The nanobody studied here covers a surface of the E3 ubiquitin ligase TRIM40, from the nasuta subgroup, that is built mostly from loops. Proline, isoleucine, leucine and methionine side chains lie among cysteines and accessible backbone groups, with helices and polar residues at the edges. All structures and outcomes described here are model predictions, and none has been checked by experiment.

Target sequence: MNADSDVCPICLCPKRRIVSIRCKHTFCKNCLKDYYAISDVKTCPMCRAPFEYYIRESFGSIRIVFLN

Starting nanobody: QVKLEESGGGLVQAGRSLRLSCAASEHLSSLIAMGWFRQAPGKERESVAVISNLLGTISYADSVKGRFTISRDNAKKTLYLQMNSLKPEDTAVYYCAASKPSYFNLPSWGQGTQVTVSS

The predicted pose of the binder on its target:
């Protein structure tokens, strides 16, 4: 079962410019970037898995963006 | 899953004020974000005001800025929405919502409280 909703858990709004991290949780791009900038621990807010990049999928392509 | 219960809705004349309350089953500090949403008949549910614990921010819909204020009382585990200068356009069912850390990203929602603003 896919438990990941259309709502970003950081802002509670529909996800905009959706990105994923290694644990497969998804967020708005800007919410994730803002969180990463202020977080000391650099772990997923949902499951605490560490991450240092996000994945952005657009039509027919995958982009990996490092946050450090 | 956090349980959320809204109260404080009702019928009010335009220009008047109303305060909504949302009682939560756990400490508000354990949540990632919490906020108020509304849905008018025939419209999509829209964000009204959100506190993000994770980002340390508060955001408002443009249509309510300067009129509505989100706040909370951590000791009472209660989120509030102070609605001033109410307009007929504010008529909607108002929902409290929250997200918390969990493997499954399933936001919690209250059952809603009706706010009706008469001209």
């Amino acid at each position: 079962m896919n438990a990941d909703s259309d709502v970003c858990p950081i802002c509670l709004c529909p996800k905009r410019r959706i990105v994923s991290i290694r644990c497969k949780h998804t967020f708005c791009k800007n919410c994730l970037k803002d969180y990463y900038a202020i977080s000391d621990v650099k772990t997923c807010p949902m499951c605490r898995a560490p991450f240092e990049y996000y994945i952005r999928e657009s039509f027919g392509s995958i982009r990996i963006v490092f946050l450090n | 899953q956090v349980k959320l219960e809204e109260s404080g809705g009702g019928l009010v004349q335009a220009g008047r004020s109303l305060r909504l309350s949302c009682a939560a089953s756990e400490h508000l500090s354990s949540l990632i974000a919490m906020g108020w949403f509304r849905q008018a008949p025939g419209k999509e549910r829209e964000s009204v005001a959100v506190i993000s614990n994770l980002l340390g921010t508060i955001s408002y819909a443009d249509s309510v800025k300067g009129r509505f204020t989100i706040s909370r009382d951590n000791a009472k585990k209660t989120l509030y929405l102070q609605m001033n200068s109410l307009k007929p356009e504010d008529t909607a069912v108002y929902y409290c919502a929250a997200s918390k850390p969990s493997y499954f990203n399933l936001p919690s929602w209250g059952q809603g409280t009706q706010v009706t603003v008469s001209s």

Residues are numbered sequentially along each chain, not by an antibody scheme. At the start, the binder's Ala33 and Phe37 rest on target Leu12, and its Ile32 on target Pro45. CDR2 covers target Ile10 and Tyr35, while CDR3 reaches the target's N-terminal stretch, His25 and Met46. Each trial makes its swaps in the incumbent, the best binder so far.

## Trial 1: positions 55, 103 and 104

L55I, Y103H and F104H together rank worse than the starting design. Ile55 keeps leucine's contacts with target Ile10, Asp34 and Tyr35 and adds Ile38. His103, however, loses the backbone hydrogen bond to target His25, and His104 gives up phenylalanine's contact with target Ala3. The smaller, more polar rings are the likelier liability, and the starting design stays.

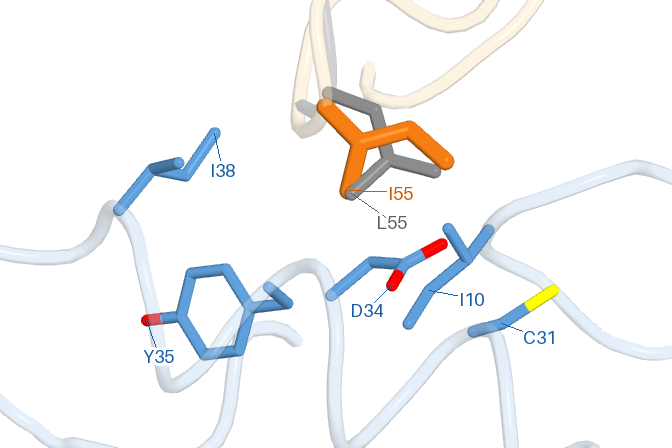
L55I beside target Ile10, Asp34, Tyr35 and Ile38, with the old side chain gray, the new one orange and target residues blue. Here and below, any dashes link polar atoms that lie close in one sampled model; the description keeps to bonds found in a majority of the models.

## Trial 2: positions 98 and 103

A98N with Y103N is expected to hurt and is dropped. Position 98 only grazes target Leu12 in either form, and Asn103 retains the backbone bond to target His25. Elsewhere, binder Val50 gains contact with target Leu12 while binder Asn105 leaves target Met46. These shifts offer no clear explanation.

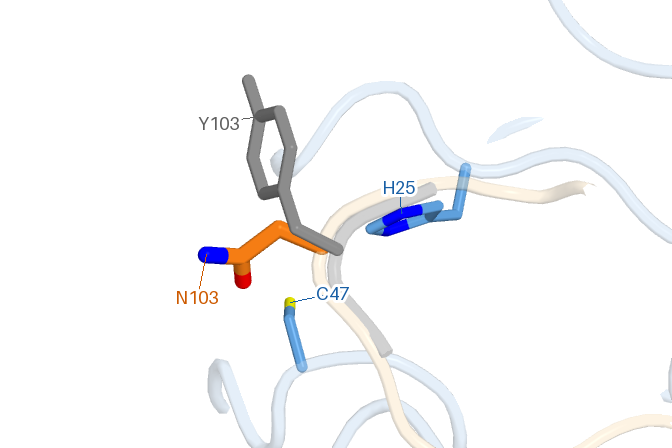
Y103N with target His25 and Cys47.

## Trial 3: positions 34, 54 and 105

The combination of M34I, L54V and N105E ranks better and becomes the incumbent. Ile34, like methionine, hardly reaches target Leu12. The shorter Val54 holds target Ile10 and Tyr35 but releases Pro45, and Glu105 forfeits asparagine's hydrogen bonds to target Asp4, Ser5 and Val7. Meanwhile binder Ile32, Tyr103 and Leu106 settle against target Met46, Cys47 and Asp4, respectively. That repacking may outweigh the lost bonds, though no single swap can be credited.

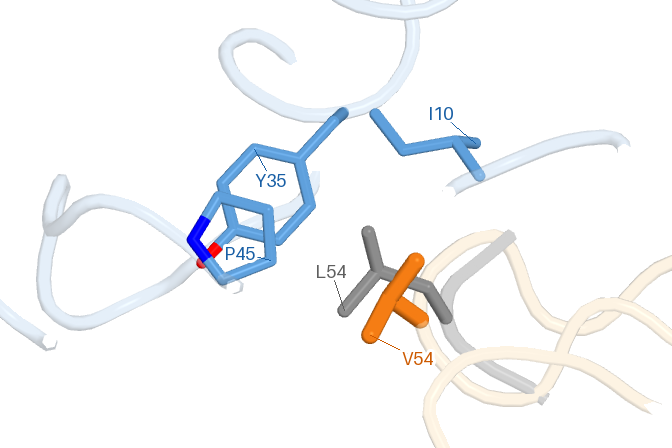
L54V with target Ile10, Tyr35 and Pro45.

## Trial 4: positions 56 and 100

G56R and K100E are predicted to boost binding, and both carry forward. Arg56 brushes target Ile38, where glycine had no lasting contact, and position 100 stays at the fringe of target Met46. Binder Val50 now meets target Leu12 and binder Pro107 meets target Asp4, so the benefit may be indirect. In this new incumbent, Glu105 also forms a salt bridge with target Lys15.

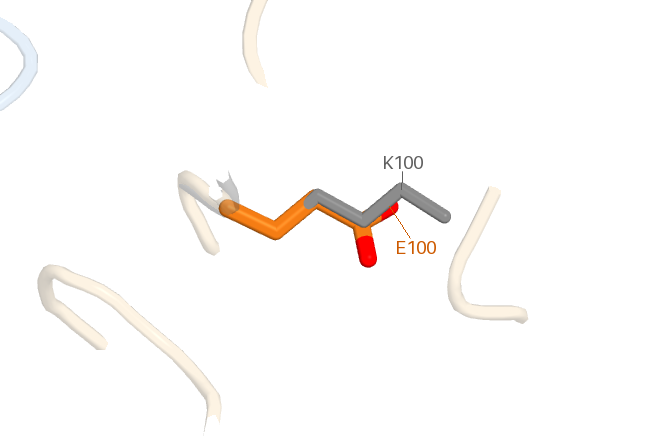
K100E, with no target residue near enough to be drawn.

## Trial 5: positions 52, 55 and 101

With S52D, L55Y and P101V, the design scores far below the incumbent. No reliable binding arrangement emerges, so only the old contacts offer clues. Binder Ser52 had hydrogen bonded to the backbone of target Ile10, and aspartate cannot normally donate such a bond. Tyrosine may also crowd the space Leu55 filled beside target Tyr35, while removing Pro101 could loosen CDR3.

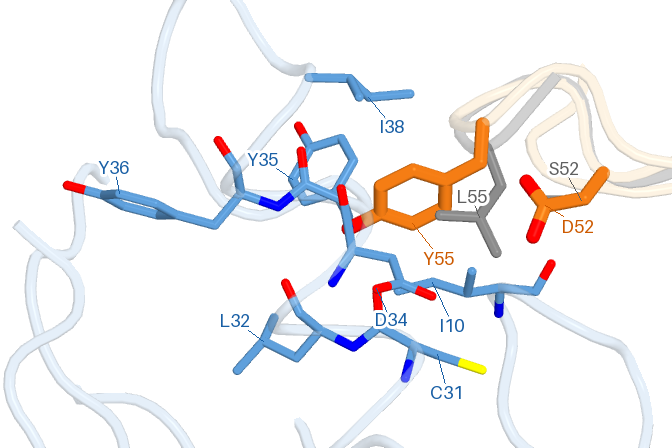
L55Y and S52D overlaid on the earlier design's pose, near target Ile10, Asp34 and Tyr35.

## Trial 6: positions 103 and 106

Y103F plus L106Q ranks about level with the incumbent, which stays. Phe103 preserves the backbone bond to target His25, although tyrosine's packing against His25 and Cys47 fades. Gln106 only skims target Asp4, where leucine lay against Asp4 and Ser5. Neither the tyrosine hydroxyl nor the leucine appears essential.

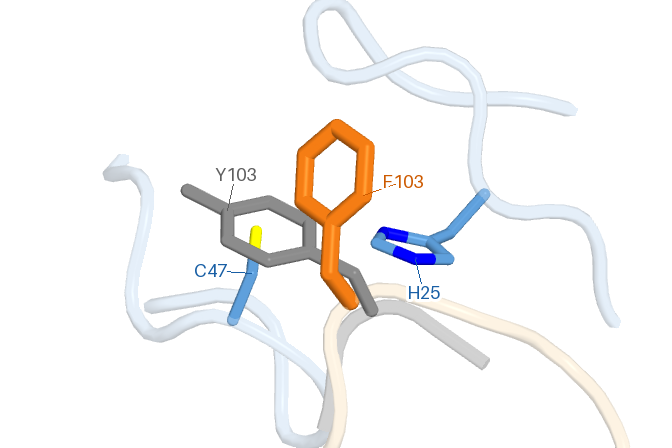
Y103F beside target His25 and Cys47.

## Trial 7: positions 35 and 105

Pairing G35M with E105S is predicted to diminish binding sharply. Met35 reaches target Leu12, but binder Phe37 and Val50 lose their hold on that leucine, suggesting that the added bulk displaces its neighbors. Ser105, short and uncharged, loses the salt bridge to target Lys15 and the packing on His25. Either change could be costly, and neither is kept.

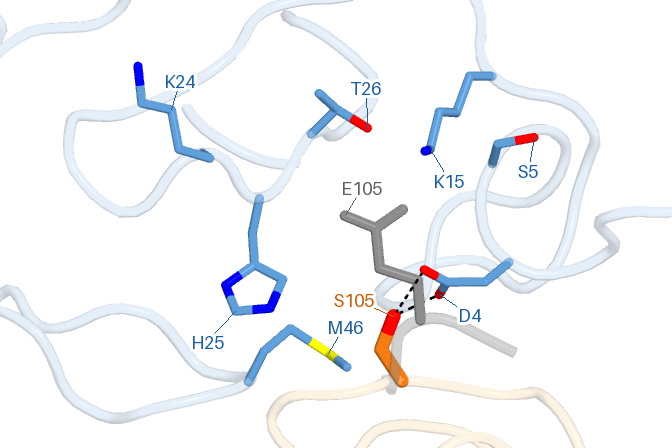
E105S with target Lys15, His25, Thr26 and Met46.

## Trial 8: positions 33, 52 and 103

A33Y, S52P and Y103S rank far worse, and the model cannot place the binder with confidence. Ala33 had fitted against target Leu12 with just a methyl group, so a tyrosine ring may not have room. Proline lacks the hydroxyl with which Ser52 bonded to target Ile10, and Ser103 lacks the ring that lay on target His25 and Cys47.

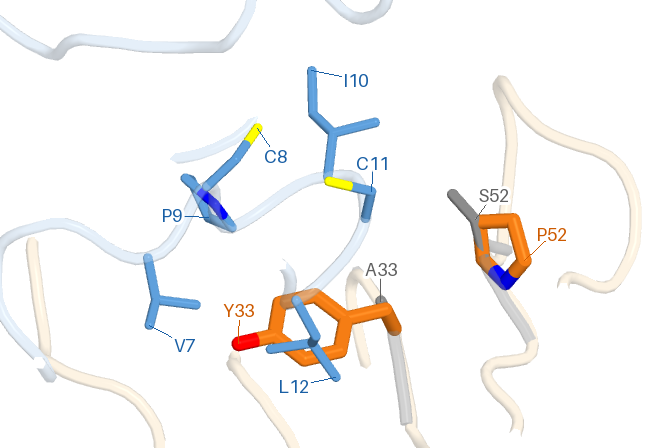
A33Y and S52P overlaid on the earlier design's pose, near target Pro9, Ile10 and Leu12.

## Trial 9: positions 97, 99 and 106

The set A97V, S99I and L106T is expected to hurt greatly. Ile99 touches target Pro9, Leu12 and Met46, but cannot make serine's hydrogen bond to the Pro9 backbone. Thr106 loses target Asp4 and Ser5, and position 97 remains marginal. Since glutamine was tolerated at 106, suspicion falls mainly on Ile99: extra nonpolar contact may be poor compensation for an unpaired backbone group.

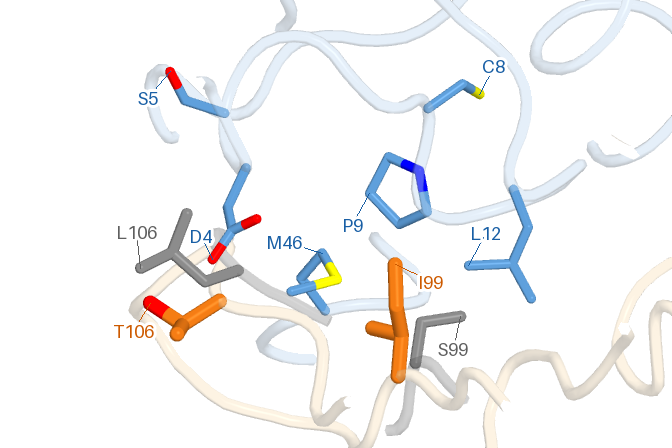
S99I and L106T with target Asp4, Ser5, Pro9, Leu12 and Met46.

## Trial 10: positions 32 and 99

I32F and S99R together score far below the incumbent and yield no dependable pose. Binder Ile32 had lain on target Pro45 and Met46, and Ser99 had bonded to target Pro9. Both replacements are larger, and arginine brings a charge to a mostly nonpolar patch, so crowding or charge burial are plausible causes.

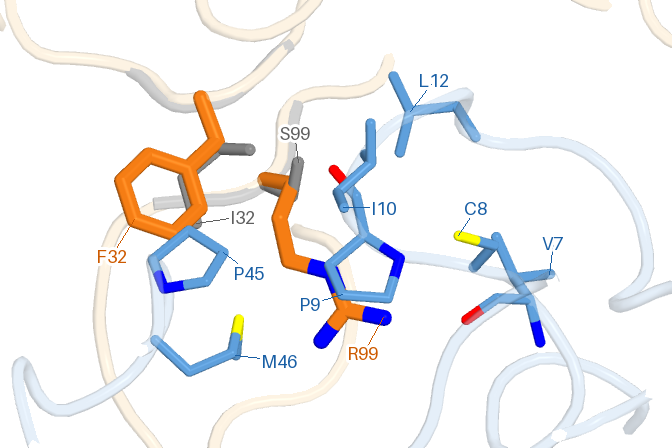
S99R and I32F overlaid on the earlier design's pose, near target Pro9, Pro45 and Met46.

## Trial 11: positions 100 and 105

E100K and E105N, both returns to starting residues, leave predicted binding about unchanged. Lys100 remains peripheral. Asn105 exchanges the salt bridge with target Lys15 for a hydrogen bond to the target's Val7 backbone and packing on Pro9 and Met46. Position 105 seems to have alternative ways of engaging, and the earlier gains evidently do not require this pair of glutamates. The incumbent keeps them nonetheless.

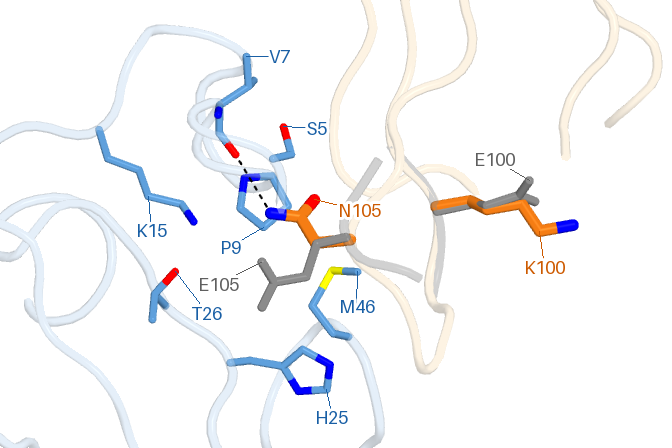
E105N and E100K with target Val7, Pro9, Lys15, His25 and Met46.

## Trial 12: positions 100 and 103

A variant carrying E100D and Y103R ranks worse. Asp100 is as marginal to target Met46 as glutamate was, but Arg103 loses both the backbone bond to target His25 and the packing on His25 and Cys47. Exchanging a flat ring for a flexible, charged chain is the more probable cause.

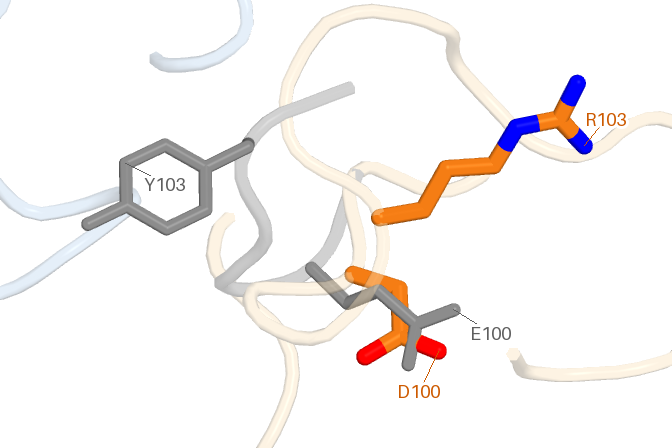
Y103R and E100D, with the old binder overlaid on the new pose and no target residue near enough to be drawn.

## Trial 13: positions 54 and 102

V54W with S102L is predicted to diminish binding greatly, and no trustworthy complex results. Binder Val54 had sat against target Ile10 and Tyr35, a site that accepts leucine but may not fit an indole. Ser102 had paired its backbone with that of target Met46. Leucine could make the same bond in principle, but may disturb the close approach it needs.

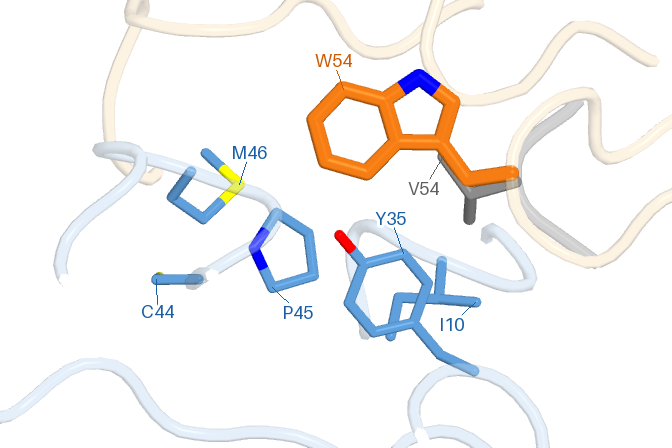
V54W with target Ile10, Tyr35, Pro45 and Met46.

## Trial 14: positions 106 and 107

L106M and P107L score above the incumbent and replace it. Met106 retreats to a glancing contact with target Asp4. Leu107, however, extends proline's packing on Asp4 to target Val7 and Leu12, and makes a backbone hydrogen bond to Asp4, plausibly through the amide hydrogen that proline lacks. Binder Ser47 also gains a bond to the target's Leu12 backbone. The contacts point to Leu107, although it is not tried alone.

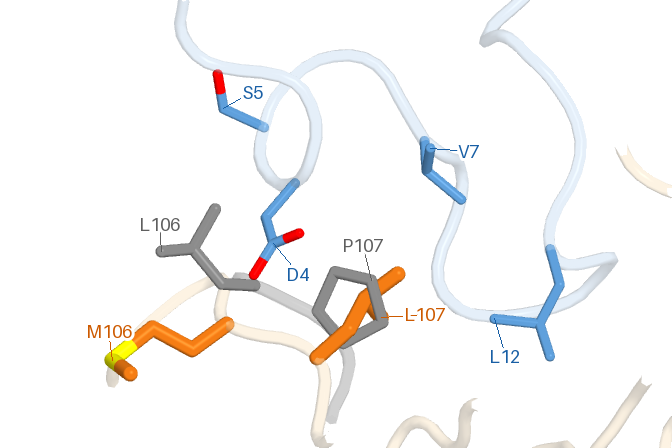
P107L and L106M with target Asp4, Ser5, Val7 and Leu12.

## Trial 15: positions 32, 52 and 101

Combining I32Y, S52N and P101G ranks far worse, leaving the binder's placement uncertain. Tyrosine puts a broad ring where Ile32 met target Pro45 and Met46. Asparagine can donate a hydrogen bond, but may be too long to reproduce that of Ser52 to target Ile10. Glycine removes a proline that had little target contact yet may have stiffened CDR3.

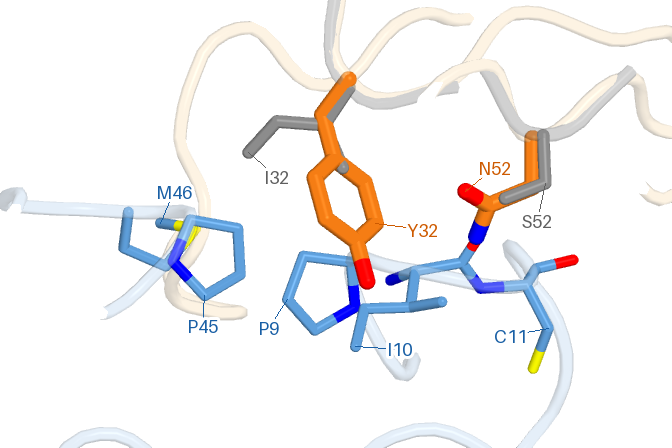
I32Y and S52N overlaid on the earlier design's pose, near target Ile10, Pro45 and Met46.

## Trial 16: positions 33 and 102

A33F and S102D are expected to hurt severely, and give no convincing pose. As with tyrosine earlier, a ring at binder position 33 may collide with target Leu12, against which alanine fitted. Asp102 adds a charge beside the backbone pairing with target Met46, which could compound the problem.

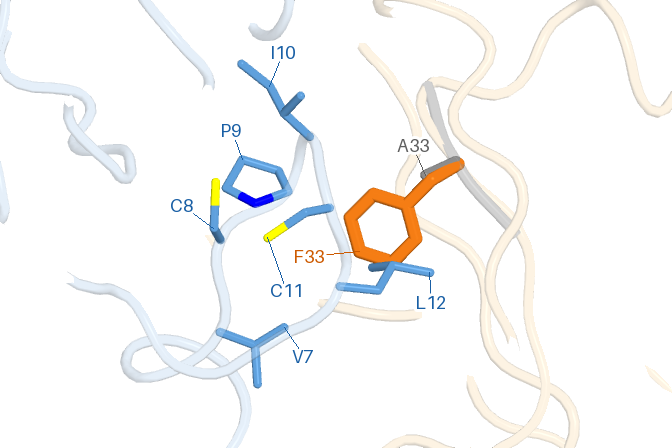
A33F overlaid on the earlier design's pose, near target Pro9, Ile10, Cys11 and Leu12.

## Trial 17: positions 102 and 103

The pair S102E and Y103I scores below the incumbent. Glu102 keeps the backbone pairing with target Met46, so that bond does not strictly require serine. Ile103 loses the backbone bond to target His25 and merely brushes Met46. This suggests that nonpolar character alone does not substitute for the aromatic ring.

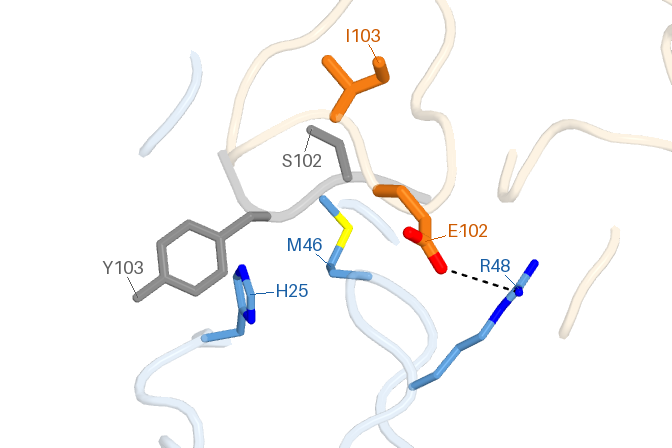
S102E and Y103I with target His25, Met46 and Arg48.

## Trial 18: positions 52 and 99

S52N together with S99L ranks far worse, and the complex cannot be modelled reliably. The swaps remove the serines that bonded to neighboring backbone positions, target Ile10 and Pro9. Leucine has no side-chain donor and asparagine has a different reach, so the binder may lose its grip on this loop.

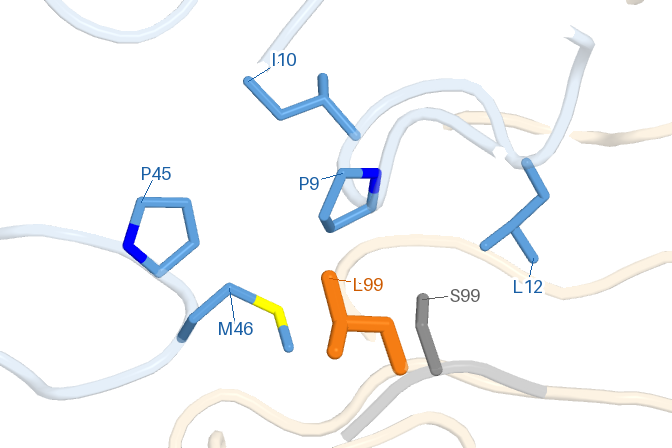
S99L with target Pro9, Ile10, Leu12 and Met46.

## What the target asks of a binder

The best design comes from trial 14 and carries M34I, L54V, G56R, K100E, N105E, L106M and P107L. It ranks far better than the start, with a confidently predicted interface.

Final nanobody: QVKLEESGGGLVQAGRSLRLSCAASEHLSSLIAIGWFRQAPGKERESVAVISNVLRTISYADSVKGRFTISRDNAKKTLYLQMNSLKPEDTAVYYCAASEPSYFEMLSWGQGTQVTVSS

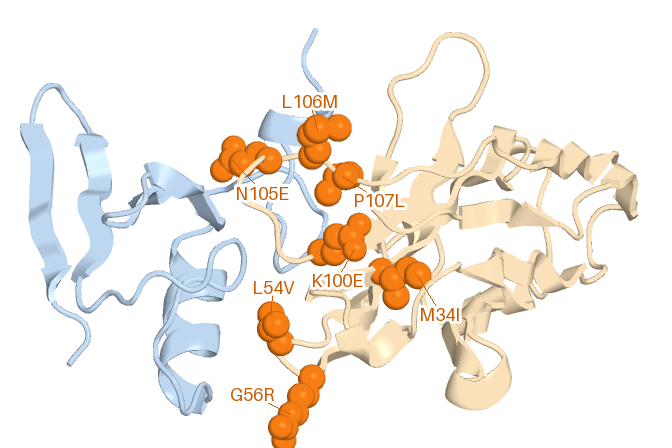
The whole final complex, with the target pale blue, the binder pale orange and side chains that differ from the start as orange spheres.

The predictions favor small hydrogen-bonding side chains facing the backbone of target Pro9 and Ile10, as binder Ser99 and Ser52 provide. Around target Leu12, they favor a nonpolar enclosure of binder Ala33, Phe37, Val50 and Leu107, with Ser47 bonding to the target backbone. Aliphatic residues suit the flanks: binder Ile32 against target Pro45 and Met46, and binder Val54 and Leu55 against target Ile10 and Tyr35.

In CDR3, the preferred designs keep Ser102 paired with the backbone of target Met46, and tyrosine or phenylalanine at 103 by target His25. Binder Glu105 engages target Lys15 and Thr26, though asparagine appears a workable alternative. The backbone of binder Leu107 and the framework's Trp109 bond to target Asp4.

The changes to avoid are replacing Ser52 or Ser99, adding bulk at 35 or 102, and placing aromatic rings at 32, 33, 54 or 55. Because every swap came with others, these are inferred patterns. Together they suggest that this target rewards a close fit and satisfied backbone groups more than larger side chains.